Side-chain replacements in a nanobody against GTP pyrophosphokinase

The target was GTP pyrophosphokinase from Gammaproteobacteria.

Target sequence: MYLFESLNQLIQNYLPEDQIKRLRQAYLVARDAHEGQTRSSGEPYITHPVAVACILAEMKLDYETLMAALLHDVIEDTPATYQDMEQLFGKSVAELVEGCRNLISSSSAIRKRRRPKTFAK

Starting nanobody, numbered sequentially rather than by an antibody scheme: QWQLVESGGGLVQAGGSLRLSCTASGFTGSIEAMGWYRQTAGNEREWVAMIFSNGGTLYADSVKGRFTISRDNAKNTVYLQMNSLKPEDTAVYYCATSAEDDVDGRSWGQGTPVTVSS

Here is the predicted structure of the unmutated complex.
């Protein structure tokens, strides 16, 4: 099951502790915002953004990109807002979360959907 | 290892206020996040508010502007000030924490009931 420890094992070797702390906070926000939501497989919904973040961490992408992956469905699928993301994580991350939503949605072209295969990388 | 004790629930008329408290004890590491959740019979638990170690806060849309989460680090206590209460706020309120060194593990309190009468 993809939870934070799966991501933590990948990032310990290339991210400094202060960035890992920021990623923990993004994970906790996403986990709590998706509380009670499940994937079609029955797993907690949070396992989806963590799996995406793990793929990106294998490519050694920067921590703001990993945070955007963790948070990419929060604004669309939960009561949390763009302004909440900006307040908690700063403008750069909030803009990436907004752009990540659009990129992931547009990879399905005509249909609005979340799919594991719609991530940019 | 962690013990969480909630208090402050009770019966209140609509429009009234309550202050919930949750004190954490027995922990050996840093608390990364503390939060409040609520659950009504027959429904899944819903997140209400969250406060992080850096002081950042986040609220569910249904409570924004009415509820305020705060933390007293000296007492290891988190508070939920609930104002302008509505009958739909009636629920059992739970406190939960996530430790910095094990964020996948969440420790829960036993809950404090809140009833808001019209």

Every structure and every effect on binding described here came from computation, not from experiment.

Trial 1. Asn54 in the nanobody's CDR2, which only grazed the target's Arg22 and Gln25, was changed to Arg. Computed binding went down, and the starting design remained the running best. The variant could not be placed on the target with confidence, so its contacts were unknown. A longer side chain may have been awkward here, particularly one bringing positive charge near Arg22.

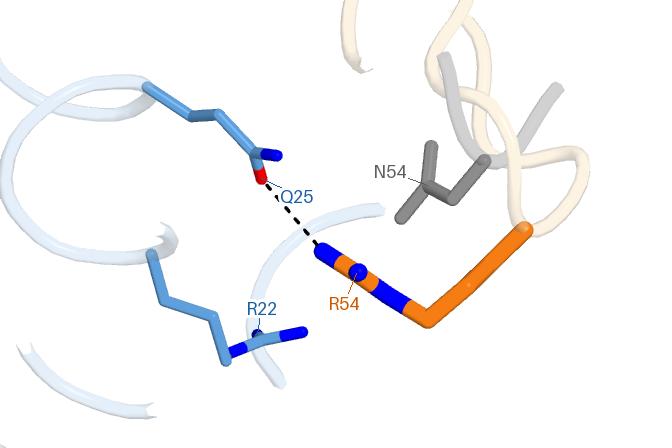
Asn54 to Arg beside target Arg22 and Gln25, with the old side chain in gray, the new one in orange and target residues in blue. Throughout, dashed lines are the polar contacts of just the one model drawn; the text follows the consensus of the predictions, so the two can differ.

Trial 2. Ser98 to Thr altered a CDR3 residue that lay against the target's Leu28 and hydrogen-bonded to its Arg31. Predicted affinity increased, and the variant became the running best. Thr98 kept both contacts. Elsewhere, binder Glu32 gained a salt bridge with target Arg24, while binder Val103 lost a backbone hydrogen bond to Arg31. Threonine retains serine's hydroxyl and adds a methyl group, which may have improved the fit without sacrificing the polar contact.

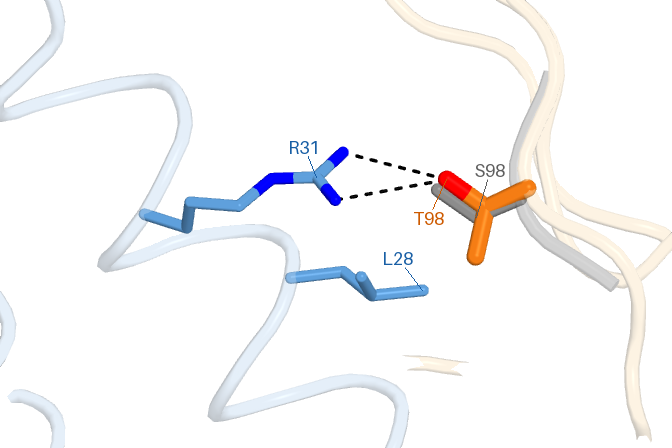
Ser98 to Thr, with target Leu28 and Arg31.

Trial 3. Glu100 in CDR3, which formed a salt bridge with target Arg24, was replaced by Gln. The change was predicted to be tolerated, with no clear gain, and Glu100 was retained. The neutral amide only brushed Arg24, but binder Glu32 now packed against that arginine, possibly making up for the missing charge pair.

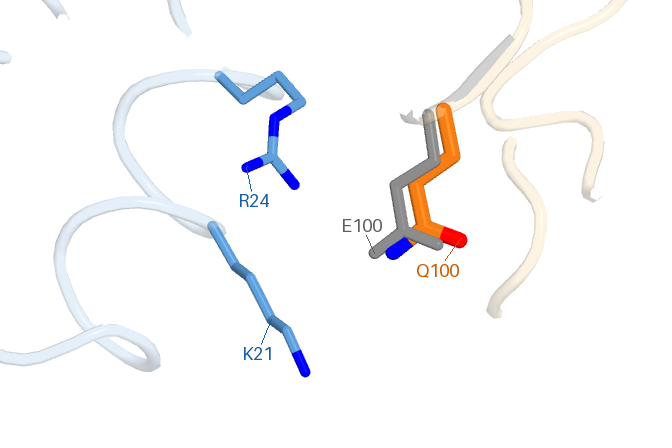
Glu100 to Gln, with target Lys21 and Arg24.

Trial 4. Met50 to Phe changed a CDR2 side chain that rested on the target's Leu28 and Asp32. The variant was predicted to bind far worse than the running best and was set aside. No reliable bound arrangement emerged. Methionine is slender and can bend around its neighbors, whereas a rigid ring may not have fitted the same space.

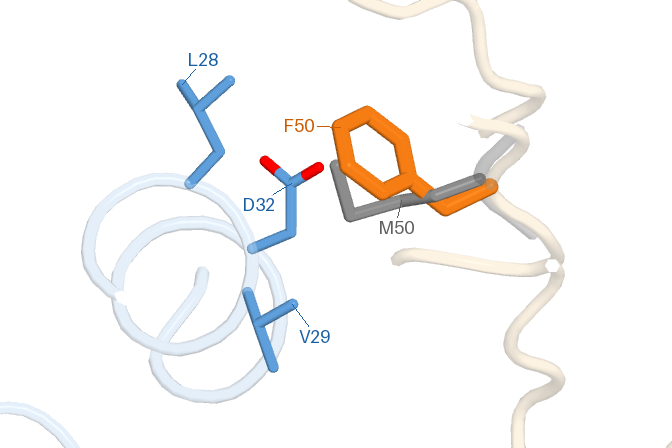
Met50 to Phe, with target Leu28, Val29 and Asp32.

Trial 5. Arg106 in CDR3 was changed to His. The arginine had formed salt bridges with target Asp32 and Glu35 and lain against target Arg31 despite their like charges. Computed binding went down sharply, so Arg106 stayed. The modelled complex was too uncertain to inspect, but a shorter, mostly neutral histidine would probably be unable to engage both acidic residues.

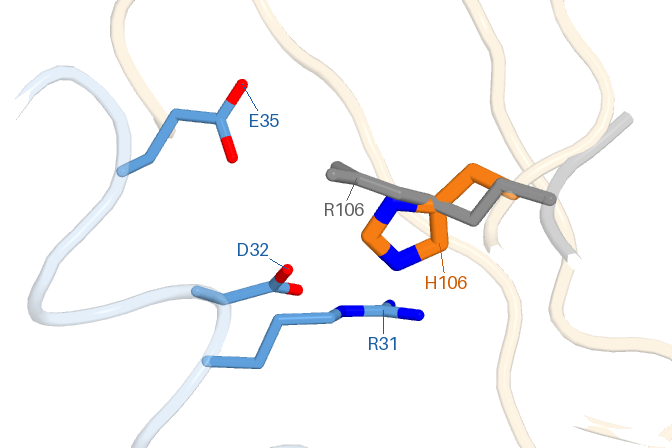
Arg106 to His, superimposed on the earlier design's pose, with target Arg31, Asp32 and Glu35.

Trial 6. Ser53 to Arg involved a CDR2 position with no consistent contact with the target. Predicted affinity was essentially unchanged, and the replacement was not carried forward. Arg53 found no stable partner either. Binder Val103 regained its backbone hydrogen bond to target Arg31 but came away from Leu28, and binder Glu32 and Glu100 lost their salt bridges with target Arg24. Position 53 probably lay too far outside the interface to matter much.

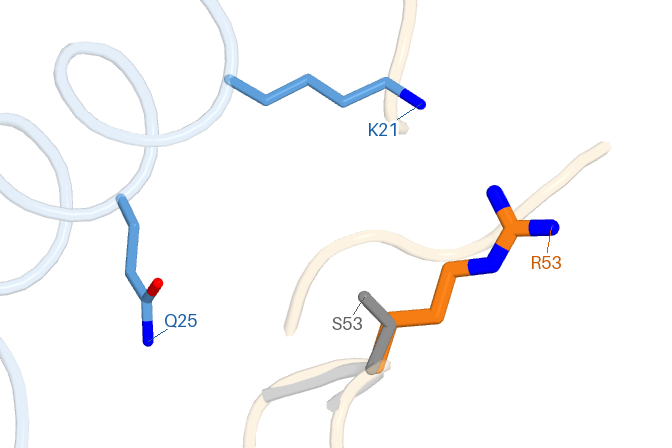
Ser53 to Arg, with target Lys21 and Gln25.

Trial 7. Binder Asn54, which in the running best lightly touched target Gln25, was changed to Met. The result was a poorer predicted binder and was dropped. Met54 made only glancing contact with target Arg22 and Gln25. Binder Thr57 gained a backbone hydrogen bond to target Gln87, but binder Met50 and Phe52 both lost their packing against Leu28. Since Arg had also been unfavorable, the loop may have been better suited to a small polar residue here than to a long one.

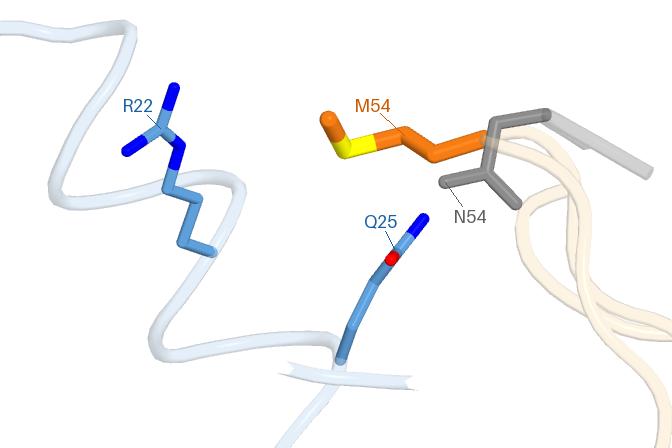
Asn54 to Met, with target Arg22 and Gln25.

Trial 8. Glu100 to Asp shortened the binder side chain that paired with target Arg24, while preserving its charge. Predicted affinity decreased, leaving the running best as it was. Asp100 hardly reached Arg24, and binder Glu32 also lost its salt bridge to that residue. Glutamine had been tolerated with glutamate's length and no charge, so reach appeared to matter more than charge at this position.

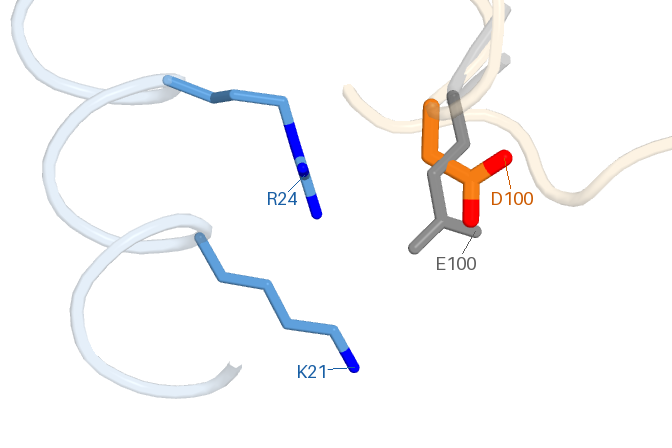
Glu100 to Asp, with target Lys21 and Arg24.

Trial 9. Binder Thr98, in contact with target Leu28 and hydrogen-bonded to Arg31, was replaced by Trp. This was predicted to be severely damaging, and Thr98 was kept. The variant had no dependable placement on the target. Serine and threonine had both fitted, suggesting a confined site that suited a small hydroxyl-bearing residue and had no room for an indole ring.

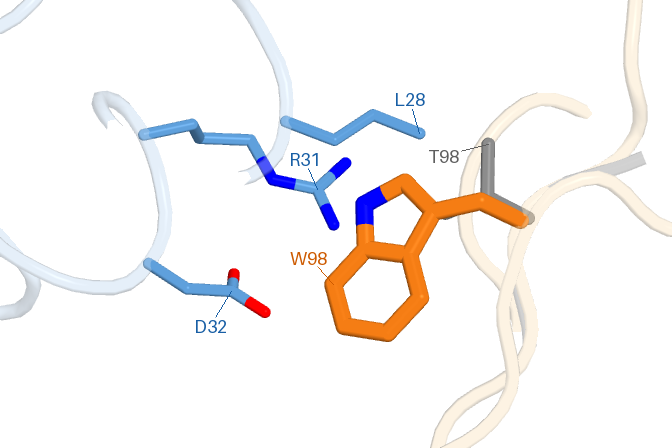
Thr98 to Trp, superimposed on the earlier design's pose, with target Leu28, Arg31 and Asp32.

Trial 10. Ala33 to Glu lengthened a CDR1 side chain that had only skimmed target Leu28. Computed binding went up substantially, and Glu33 joined Thr98 in the running best. The glutamate packed against Leu28 and formed a salt bridge with target Arg31, although it also sat near the negative charge of target Asp32. Its binder neighbor Glu32 lost both its Arg24 salt bridge and its Leu28 packing. Filling underused space and adding a polar partner probably outweighed those costs.

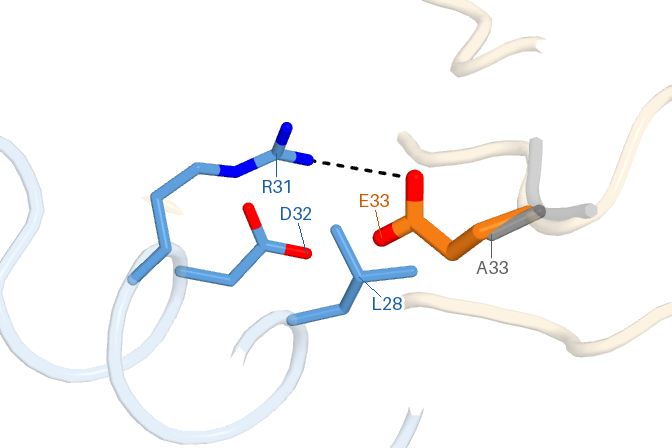
Ala33 to Glu, with target Leu28, Arg31 and Asp32.

Trial 11. The binder's new Glu33, which touched Leu28, paired with Arg31 and lay close to Asp32 on the target, was changed to His. The variant was predicted to bind better and became the running best. His33 preserved the Leu28 packing and exchanged the salt bridge for a hydrogen bond to Asp32. Turning a likely repulsion into a favorable contact seemed to be worth more than the charge pair with Arg31.

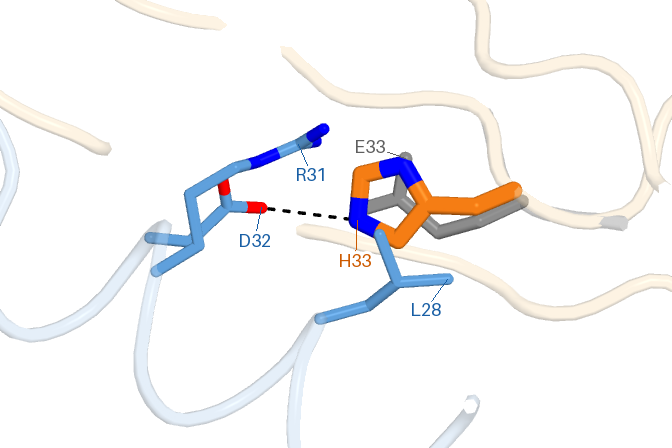
Glu33 to His, with target Leu28, Arg31 and Asp32.

Trial 12. His33 to Trp enlarged the binder ring that sat on target Leu28 and hydrogen-bonded to Asp32. Predicted affinity decreased steeply, and His33 remained. No trustworthy model of the complex was obtained. Glutamate and histidine had each improved on alanine, so the site apparently rewarded a medium-sized polar residue, while tryptophan probably exceeded the available room.

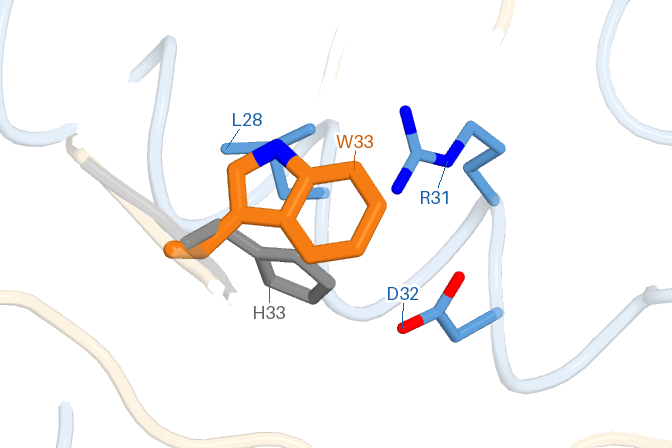
His33 to Trp, superimposed on the earlier design's pose, with target Leu28, Arg31 and Asp32.

Trial 13. Asp104 in CDR3 was changed to Phe. The aspartate had packed against the target's Leu3 and Phe4 and formed hydrogen bonds with Tyr27 and the backbone of Phe4 and Glu5. The variant was a much poorer predicted binder and was discarded. Its position on the target was uncertain. A phenyl ring cannot stand in for a carboxylate in those hydrogen bonds, so the replacement probably removed an anchor, despite the hydrophobic residues nearby.

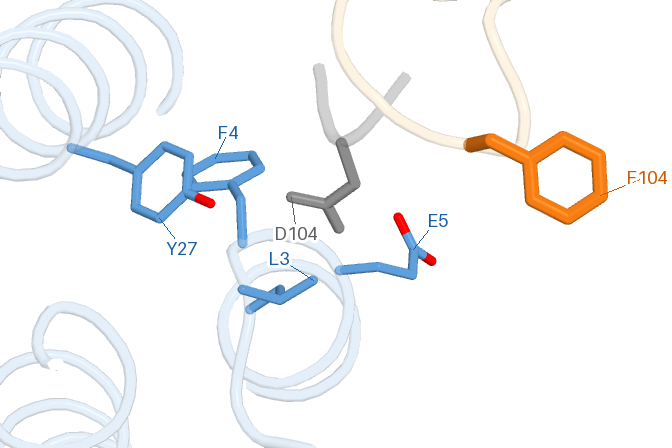
Asp104 to Phe, superimposed on the earlier design's pose, with target Leu3, Phe4, Glu5 and Tyr27.

Trial 14. Binder Met50, by now resting on target Val29 and Asp32, was replaced by Val. Computed binding went down, and methionine was retained. Val50 made only faint contact with Asp32. In the binder's framework, Trp47 gained packing against target Ala33 and Ala80, while Asp61 lost its contact with target Pro79. Valine seemed too short and phenylalanine too bulky, pointing to a need for methionine's flexible reach.

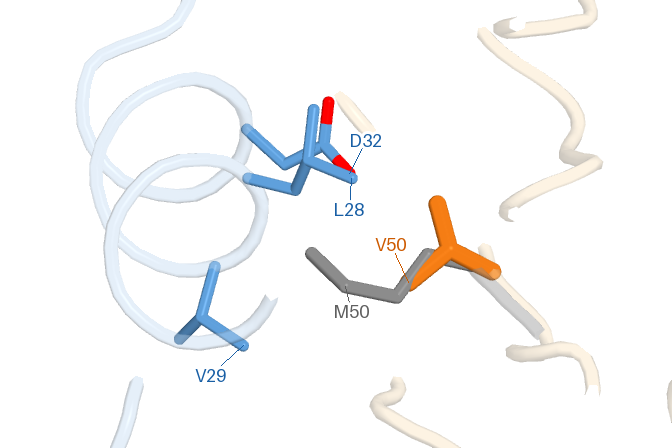
Met50 to Val, with target Leu28, Val29 and Asp32.

Trial 15. Phe52 to Leu removed a CDR2 aromatic ring that lay across the target's Gln25, Leu28 and Val29. The replacement was predicted to be advantageous and entered the running best. Leu52 packed only against Gln25, but binder Glu32 settled onto Gln25 and Leu28, and binder Trp47 gained a hydrogen bond to target Asp32. Binder Glu44 lost contact with target Gly36, and binder Arg45 lost a salt bridge with target Glu35. The smaller side chain may have let its neighbors sit more favorably.

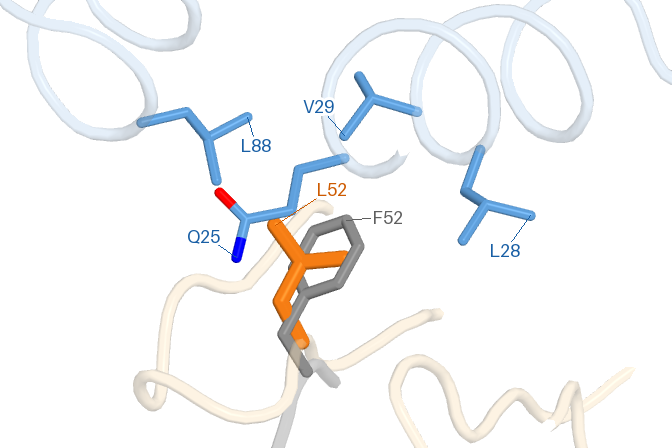
Phe52 to Leu, with target Gln25, Leu28, Val29 and Leu88.

Trial 16. Binder Leu52, which leaned on target Gln25, was changed to His. The variant was predicted to bind worse, so Leu52 stayed. His52 still touched Gln25. Binder Glu32 traded its packing on Gln25 for packing and a salt bridge with target Arg24, binder Met50 lost contact with target Asp32, and binder Glu100 was no longer near the like-charged target Glu17. These mixed shifts did not clearly explain the result, though a polar ring may have suited the site less well than leucine.

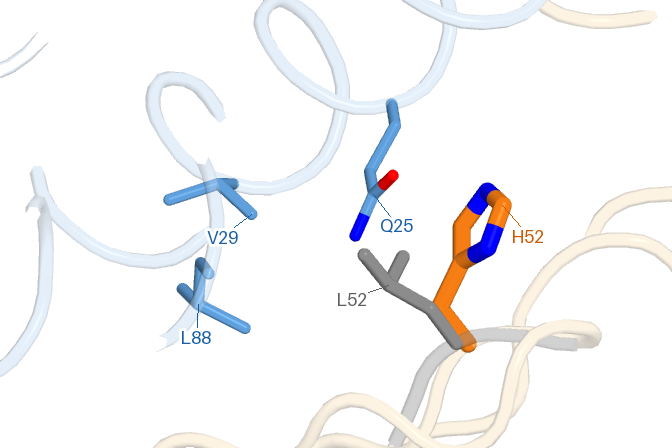
Leu52 to His, with target Gln25, Val29 and Leu88.

Trial 17. Thr57 to Val swapped a hydroxyl for a methyl group on a CDR2 residue that just reached target Leu88. Computed binding stayed about level, and the running best kept Thr57. Val57 touched Leu88 just as lightly, while binder Val103 gained a backbone hydrogen bond to target Arg31. With so little contact, two side chains of similar shape were probably close to interchangeable.

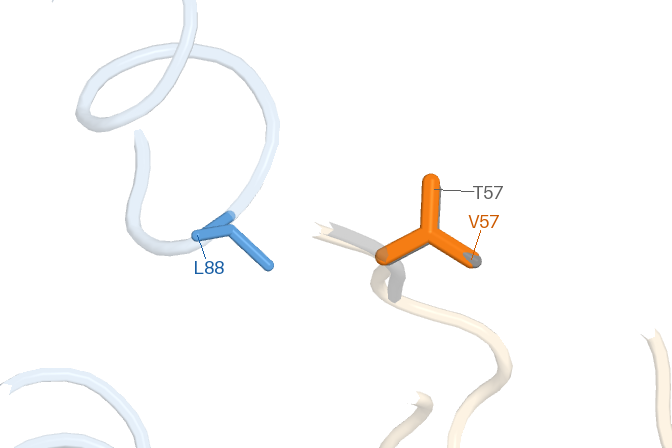
Thr57 to Val, with target Leu88.

The best design overall came from trial 15. It differed from the start by Ala33 to His, Phe52 to Leu and Ser98 to Thr, was predicted to bind far better, and had a confidently modelled interface.

Final sequence: QWQLVESGGGLVQAGGSLRLSCTASGFTGSIEHMGWYRQTAGNEREWVAMILSNGGTLYADSVKGRFTISRDNAKNTVYLQMNSLKPEDTAVYYCATTAEDDVDGRSWGQGTPVTVSS

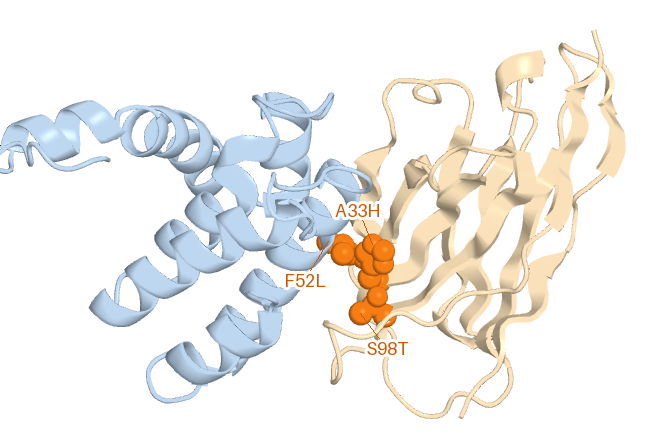
The whole final complex, with the target in pale blue, the binder in pale orange and the side chains that differ from the start as orange spheres.

The predictions favored a binder that covered the target's helical stretch from Arg24 to Asp32, combining packing on Leu28 with polar contacts to Arg31 and Asp32. Among the residues tried, this was best done by a medium-sized polar side chain, His, at binder position 33 and a small hydroxyl-bearing one, Thr, at 98. Nearby, the models preferred flexible Met at 50 and aliphatic Leu at 52. They also favored keeping Arg106 opposite target Asp32 and Glu35, Asp104 against the target's N-terminal backbone and Tyr27, and a residue as long as Glu or Gln at 100, beside target Arg24.

Other binder residues supported the final model but were never varied. Tyr37 and Trp47 hydrogen-bonded to target Asp32, Glu32 hydrogen-bonded to target Gln25, Val103 packed against target Phe4, Arg24 and Leu28, and Leu58 and Lys64 engaged target Asp84.

The replacements tried at binder positions 53 and 57 made little difference. The predictions argued against large aromatic residues at 33, 50, 98 and 104, shorter side chains at 50, 100 and 106, histidine in place of leucine at 52, and long side chains at 54.